Mutations in a minibinder against a Planctomycetia peptidase M48 protein

The target is a peptidase M48 domain-containing protein from Planctomycetia, possibly just one domain of it.

Target sequence: MPESAPFPISSEEQRNRLLRIRRLAKTLGFEGLVEYRHVVSNSGGAQYGIGSTSDQDLLVVFAEAFERDADPDDFSLEAILAHERGHQLIVWHSKLSRILARGIELVSEEILASLIGSLIVEREQDRRDLYHKALYEAVAHGIDSTHAIRLLHDLRLLLEKAL

Starting binder: KIKNLLLYFLLLIKRYKGSKIFKEFLEEHDYDEEDFSILLDFDDDDDIDISDYTKEQIDFLMKAARRFIFFLRLNQ

Predicted structure:
């Protein structure tokens, strides 16, 4: 549908955003190409994908990520990127891929990516935000909240062993 | 590594086999389901053994895996 135009920024600010994204991606251990695109997307602010034209993994960050980061009641940039790093870890670590396969009906890749993200961020607020995102996804898919809490607890322990 | 990506691709194919999104992926790239039959012979629990694959087969499967991962991100 029609794009929402992001708030205009200077070329200098665009470069500064890219530098910040690169620094955070490095801290989180992301391996691959990092791009900033000054547009709004429906991806939650960032999207991990293996590039269609190269052999390297690709992380694209959108303007929305910075708008969310500026809102203290929304996800920080670090949390947004940690979720995407979770996707990368699932792709390249067979133990994590197999956890996804075994949990197909109850566990989505989005839940696992958020849980993995919660294990790799430095700040406690980001850990809580990513955990709650995973819980929200489980409940949205029909798992009752008490069962979802136990499921996520067990999954986190399994992920800690795999990482 | 090649084995890790192909394992992930195998798991994705098995998860989405028969689904509308997988059929759309095949059509978008002019693939047949049988193009991936060699990979489908492995169980989820087994290590993937690609020692007999040609470079062309590996390159094809790696490219298809990357395309499907990207396709899923666009359509979810």
């Amino acid at each position: 549908m029609p794009e929402s135009a992001p708030f205009p920024i200077s070329s200098e600010e665009q470069r500064n955003r890219l530098l910040r994204i690169r620094r955070l991606a490095k801290t989180l251990g992301f391996e691959g190409l990092v791009e900033y695109r000054h547009v709004v997307s429906n991806s939650g602010g960032a999207q991990y994908g293996i590039g269609s034209t190269s052999d390297q993994d690709l992380l694209v960050v959108f303007a929305e990520a910075f708008e969310r980061d500026a809102d203290p009641d929304d996800f920080s940039l670090e949390a947004i990127l940690a979720h995407e790093r979770g996707h990368q870890l699932i792709v390249w670590h067979s133990k994590l891929s197999r956890i996804l396969a075994r949990g197909i009906e109850l566990v989505s890749e989005e839940i696992l990516a958020s849980l993995i993200g919660s294990l790799i961020v430095e700040r406690e607020q980001d850990r809580r935000d990513l955990y709650h995102k995973a819980l929200y996804e489980a409940v949205a898919h029909g798992i009752d909240s008490t069962h979802a809490i136990r499921l996520l607890h067990d999954l986190r322990l399994l992920l800690e062993k795999a990482l | 590594k090649i084995k890790n990506l192909l394992l992930y691709f195998l798991l994705l194919i098995k998860r989405y086999k028969g689904s509308k999104i997988f059929k759309e992926f095949l059509e978008e790239h002019d693939y047949d389901e049988e193009d991936f039959s060699i990979l489908l012979d492995f169980d989820d629990d087994d290590d993937i053994d690609i020692s007999d694959y040609t470079k062309e087969q590996i390159d094809f499967l790696m490219k298809a895996a990357r395309r499907f991962i990207f396709f899923l991100r666009l359509n979810q």

All structures and effects on binding described here are computational predictions, not measurements.

1. The K1R variant is predicted to be neutral for binding. At the binder's N-terminus, lysine only grazes target W92. Arginine keeps the charge and lies more fully against the ring, but to no clear benefit, so the starting design remains the running best.

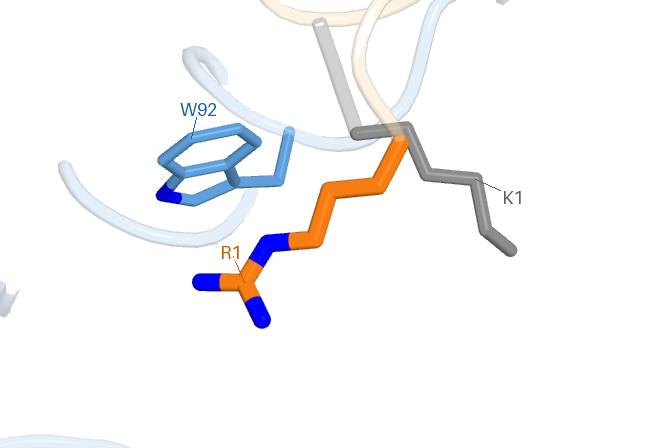
Binder K1R beside target W92, with the old side chain gray, the new one orange and target residues blue. These views use one predicted model apiece and draw its polar contacts as dashes; the text goes by what most predictions agree on, which may be fewer bonds.

2. For D45E+D46E+F70R, the predicted change in binding is a decrease. Binder loop residue D45 sits at the fringe of target R98 and R102, D46 hydrogen-bonds to R98 through its backbone, and F70 in helix 4 skims target I50. The variant cannot be placed reliably, so either the longer acids or the new positive charge could be responsible.

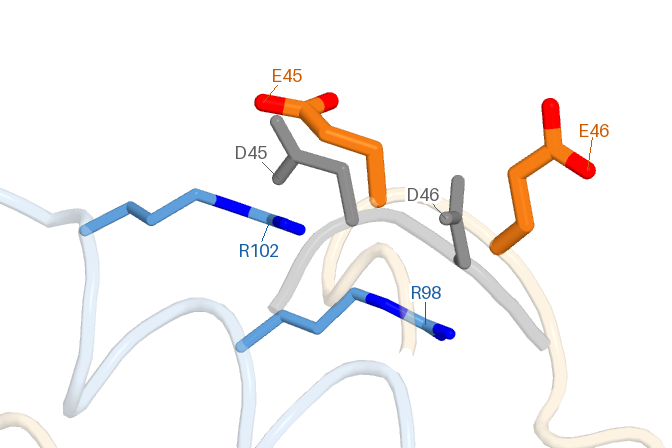
D45E and D46E near target R98 and R102.

3. For the L5I+D44Y+D45Y variant, predicted affinity declines. L5 in binder helix 1 rests against target W92, and D44 makes a backbone hydrogen bond to target R98. Trading two acids for aromatics may weaken the attraction to the target's arginines, but the docking is too uncertain to separate that from the branching change at position 5.

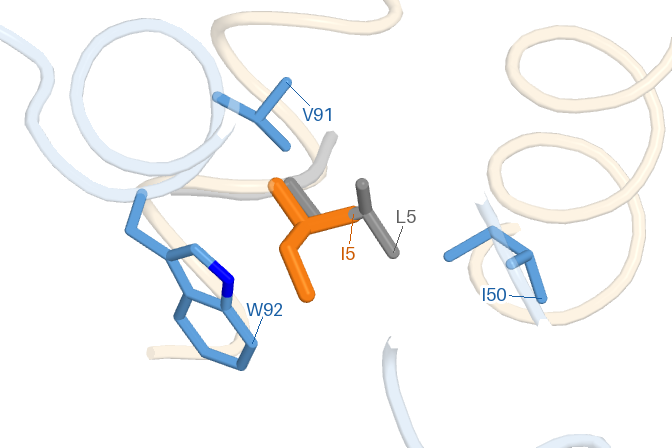
L5I with target I50, V91 and W92.

4. F70Q comes out neutral for predicted binding. Glutamine makes fuller contact with target I50 than the phenylalanine did, so the ring seems dispensable. The running best is unchanged.

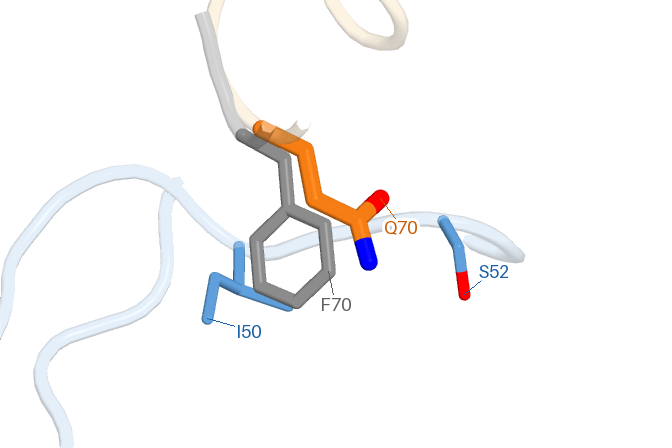
F70Q beside target I50 and S52.

5. With L5F+R66A, modelled binding decreases. The mutations put a larger side chain against target W92 and remove the long arm that reaches from helix 4 to target I50 and D55. Either crowding or lost contact could matter, and no trustworthy complex emerges to settle it.

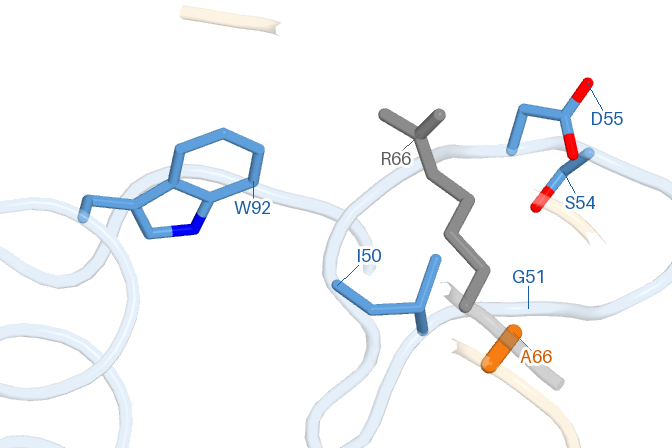
R66A with target I50, D55 and W92.

6. For N4Q+R15K+I48V, predicted affinity improves, and this becomes the running best. N4 hydrogen-bonds to the backbone of target W92; the longer Q4 bonds to the V91 backbone and to S97 while touching W92 and S94. R15 simply leans on target I104, whereas K15 contacts L100 and A101 and hydrogen-bonds to the backbone of L100, G103 and I104. A compact ammonium group suits the carbonyls exposed where a helix ends. Binder position 48 has no persistent contact before or after, so the new bonds are the likelier explanation, though no mutation is tested alone.

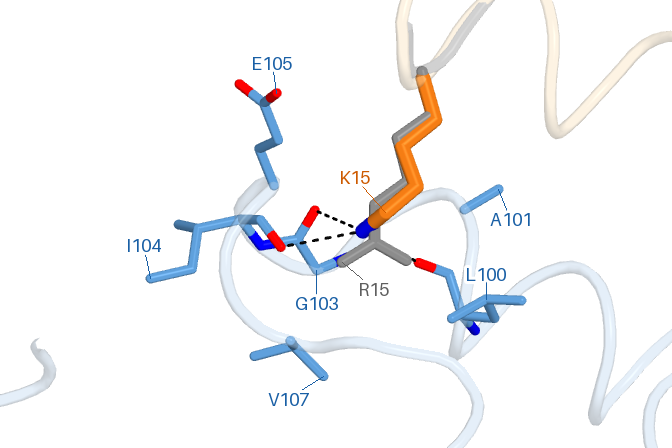
R15K with target L100, A101, G103 and I104, the old binder superposed on the new pose.

7. L11F is predicted to be strongly destabilizing for binding. The leucine fits against S97, R98 and A101 on the face of a target helix, and with phenylalanine there is no credible docking. The ring is probably too bulky where the two helices meet.

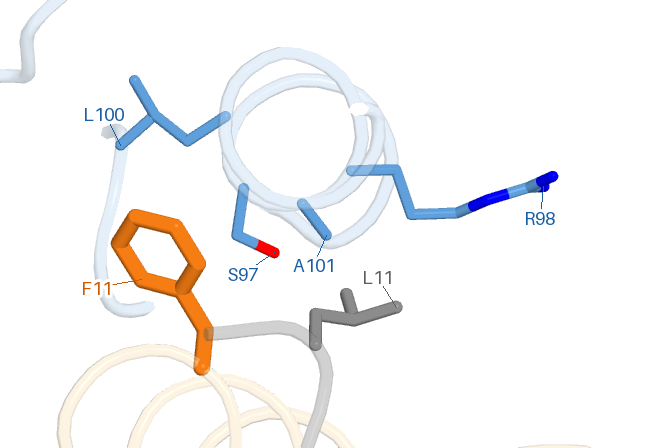
L11F with target S97, R98, L100 and A101.

8. For K1R+F70Q, computed binding increases, and both mutations join the running best. R1 keeps the lysine's contact with target W92 and adds a salt bridge to D57. Position 70 gives up a marginal contact with target Q47, while binder R73 gains one with Y48. Each mutation was neutral in the starting design, so the gain may depend on their pairing or on the changed background.

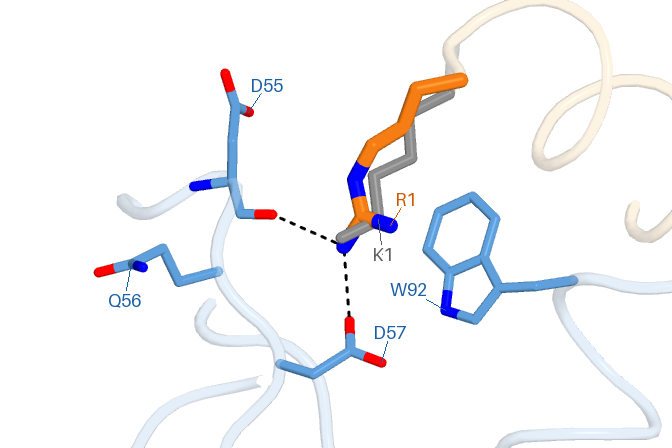
K1R with target D55, D57 and W92.

9. For the Q4F+L11D variant, predicted affinity falls sharply, and the model finds no dependable complex. Phenylalanine cannot supply Q4's side-chain hydrogen bonds at target V91 and S97, and aspartate puts a charge into leucine's close-fitting site by A101. Both are plausible liabilities.

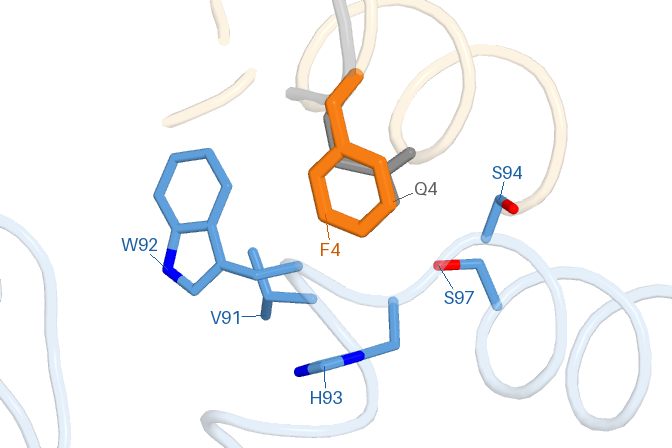
Q4F with target V91, W92, S94 and S97, the variant superposed on the earlier design's pose.

10. L7Y is destabilizing for predicted binding. L7 lies along target R98; tyrosine keeps that contact, hydrogen-bonds to the arginine and also touches S94. Further along helix 1, however, K15 loses its side-on contact with target L100 and its bonds to G103 and I104. The larger ring may shift the helix, sacrificing more than it gains.

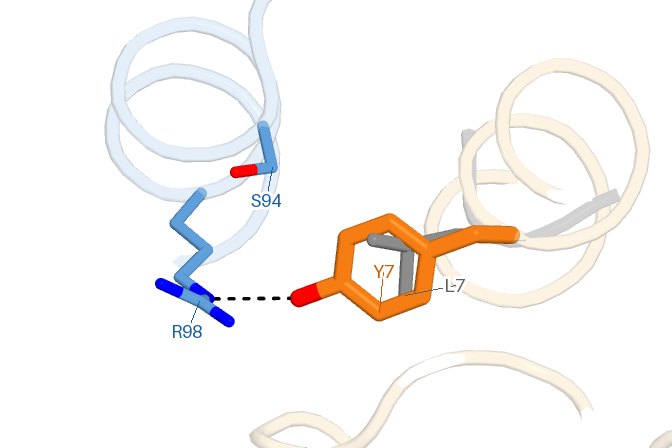
L7Y beside target S94 and R98.

11. With I69S, predicted binding increases, giving a new running best. Both isoleucine and serine only brush target I50, and the changes appear elsewhere. Binder D44 gains a salt bridge to target R102, and R66 exchanges its nonpolar contact with I50 for a hydrogen bond to that residue's backbone. R1 loses both D57 and W92. The smaller side chain may let the binder settle differently.

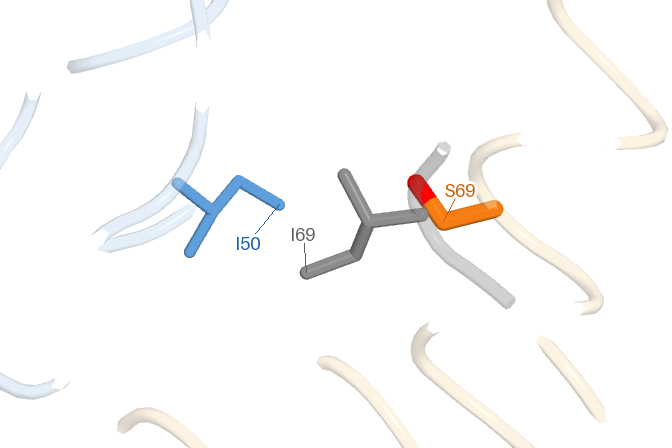
I69S beside target I50.

12. For the K15Y variant, modelled affinity declines steeply, with no convincing bound arrangement. In the running best, the lysine hydrogen-bonds to the backbone of target L100, G103, I104 and V107. A rigid, neutral ring with one hydroxyl is unlikely to satisfy that cluster.

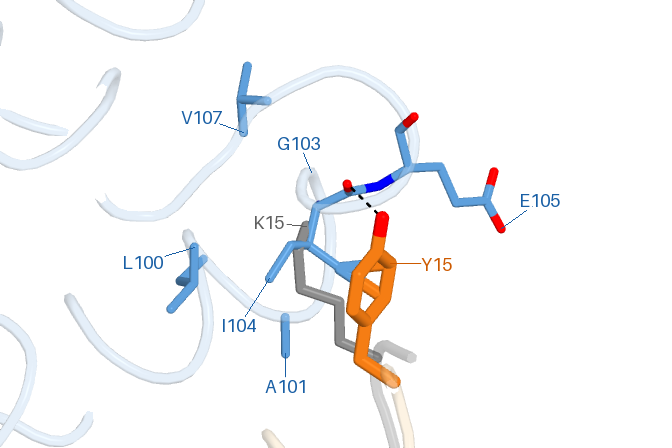
K15Y with target L100, G103, I104 and V107.

13. Y53F is predicted to be stabilizing for binding and is carried forward. This binder loop position makes no lasting target contact with or without its hydroxyl. Elsewhere, binder M62 gains contact with target S52 and R66 rests against I50 again, while the binder's Y8 loses target I90, D44 loses R102 and D46 loses its bond to R98. The effect is presumably indirect, and these contacts do not explain it.

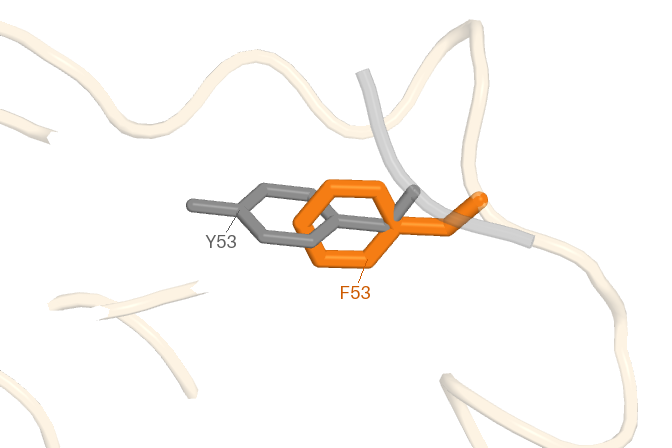
Y53F, the old binder superposed on the new pose, with no target residue close enough to draw.

14. For Y8F+D44K+D47N, the computed change in binding is a decrease. F8 keeps target V91 and adds I90, but lacks the hydroxyl that bonded to E109. K44 and N47 both lose touch with target R98, as does L7, consistent with a less acidic loop being less suited to an arginine. New salt bridges from R1, including one to target D57, do not compensate. The blame cannot be assigned to one mutation.

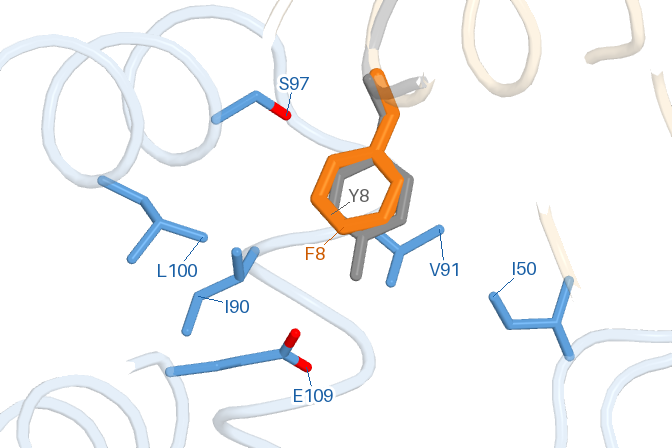
Y8F with target I90, V91 and E109.

15. For the D46Y variant, predicted affinity holds steady. Aspartate and tyrosine alike only skim target R98, while binder R1 picks up target S54 and L7 loses R98. This particular acid appears expendable by now, though the mutation is not kept.

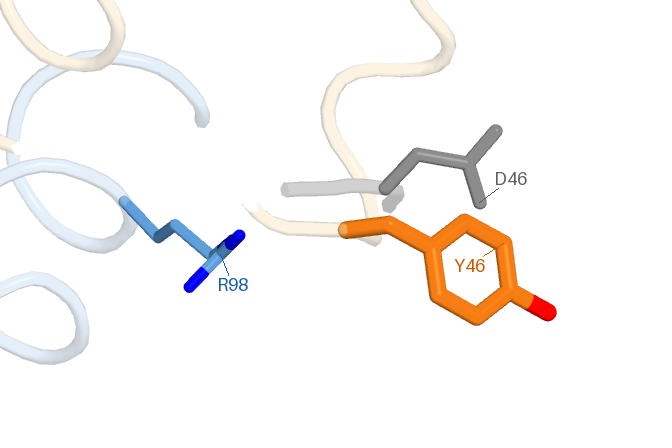
D46Y near target R98.

16. R1N+L12F is strongly destabilizing for binding in the prediction. N1 sits closer against target W92 than R1 did, and F12 turns a glancing contact with target L100 into fuller ones with L100 and E109. The added contacts do not account for the loss. One possibility is that a ring beside E109 hinders that carboxylate's polar interactions, but the mutations are not separated.

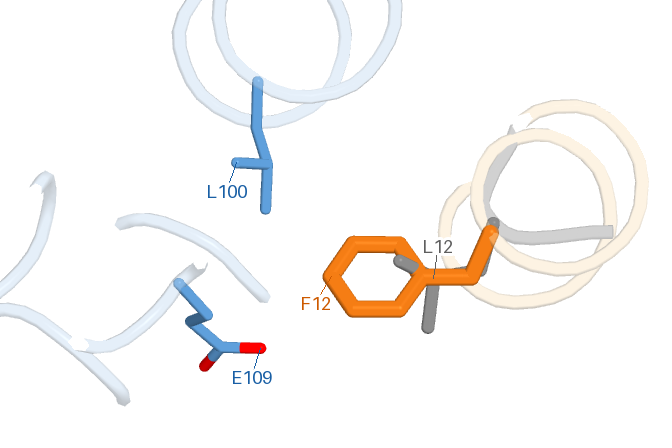
L12F beside target L100 and E109.

17. With Q4L+Y8V+R66V, predicted binding shows a large decrease, and the binder's placement becomes unreliable. The nonpolar replacements cannot make Q4's bonds to target V91 and S97 or Y8's bond to E109, and valine has far less reach than R66 toward target I50. These losses may well add up.

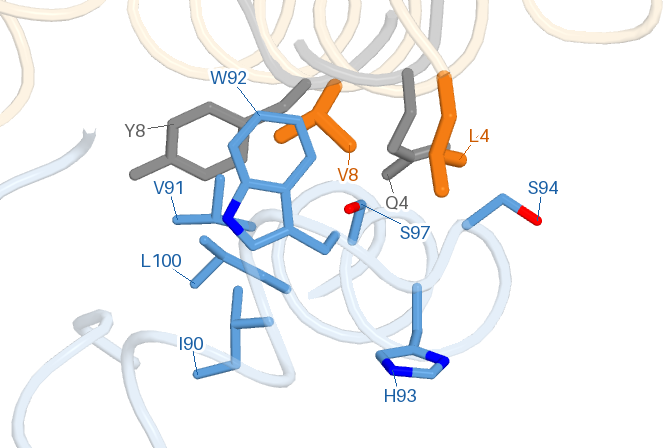
Y8V and Q4L with target I90, V91, W92 and S97, the variant superposed on the earlier design's pose.

18. For the Y8V+K15I+R73Q variant, expected affinity drops heavily, again without a dependable complex. It removes the hydroxyl that meets target E109 and the amine that caps the target helix. It also shortens and neutralizes R73, which bonds to the backbone of target Y48 and lies against H87. Any of the three could contribute.

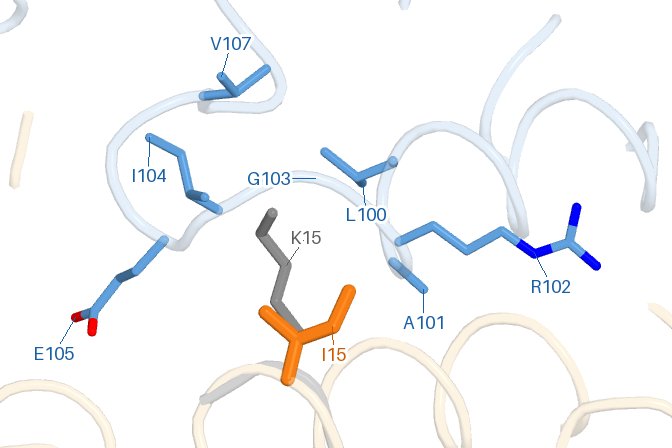
K15I with target L100, G103, I104 and V107, the variant superposed on the earlier design's pose.

The best design overall is variant 13, carrying K1R+N4Q+R15K+I48V+Y53F+I69S+F70Q. It is predicted to bind far better than the starting design, with a confidently modelled interface.

Final binder: RIKQLLLYFLLLIKKYKGSKIFKEFLEEHDYDEEDFSILLDFDDDDDVDISDFTKEQIDFLMKAARRFSQFLRLNQ

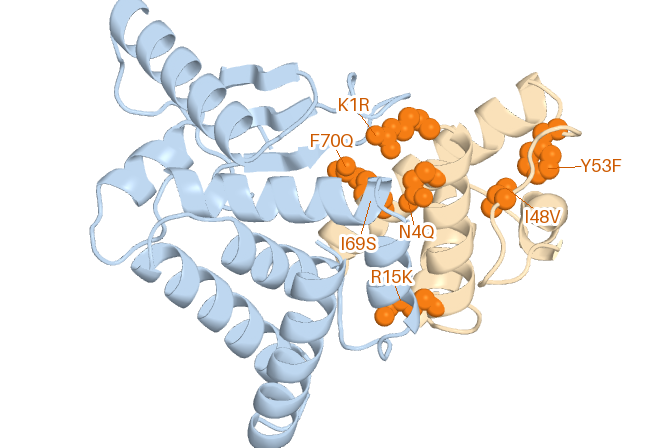
The final complex, with the target pale blue, the binder pale orange and side chains that differ from the start as orange spheres.

The predictions favor a binder whose first helix lies along target residues 91 to 107, held by a polar side chain at each end: glutamine at position 4 for V91 and S97, and lysine at 15 for the backbone where the target helix ends. Between them, the favored residues are leucines at 5, 7 and 11, against target W92, R98 and A101 respectively, and a tyrosine at 8 that covers V91 and bonds to E109. Binder D44 adds a backbone bond to R98. In helix 4, the long side chains of M62, R66 and R73 reach target S52, I50, Y48 and H87, while serine at 69 and phenylalanine at 53 seem to help indirectly. The support for retaining positions 4, 5, 8, 44, 66 and 73 comes from contacts and combined mutations, so it is less direct.

The clearest things to avoid are the aromatic replacements tried at 7, 11 and 15, each of which lowers predicted binding on its own. Stripping polar groups from several anchors at once also fares badly, and extra contacts at the edge of the interface do not reliably help.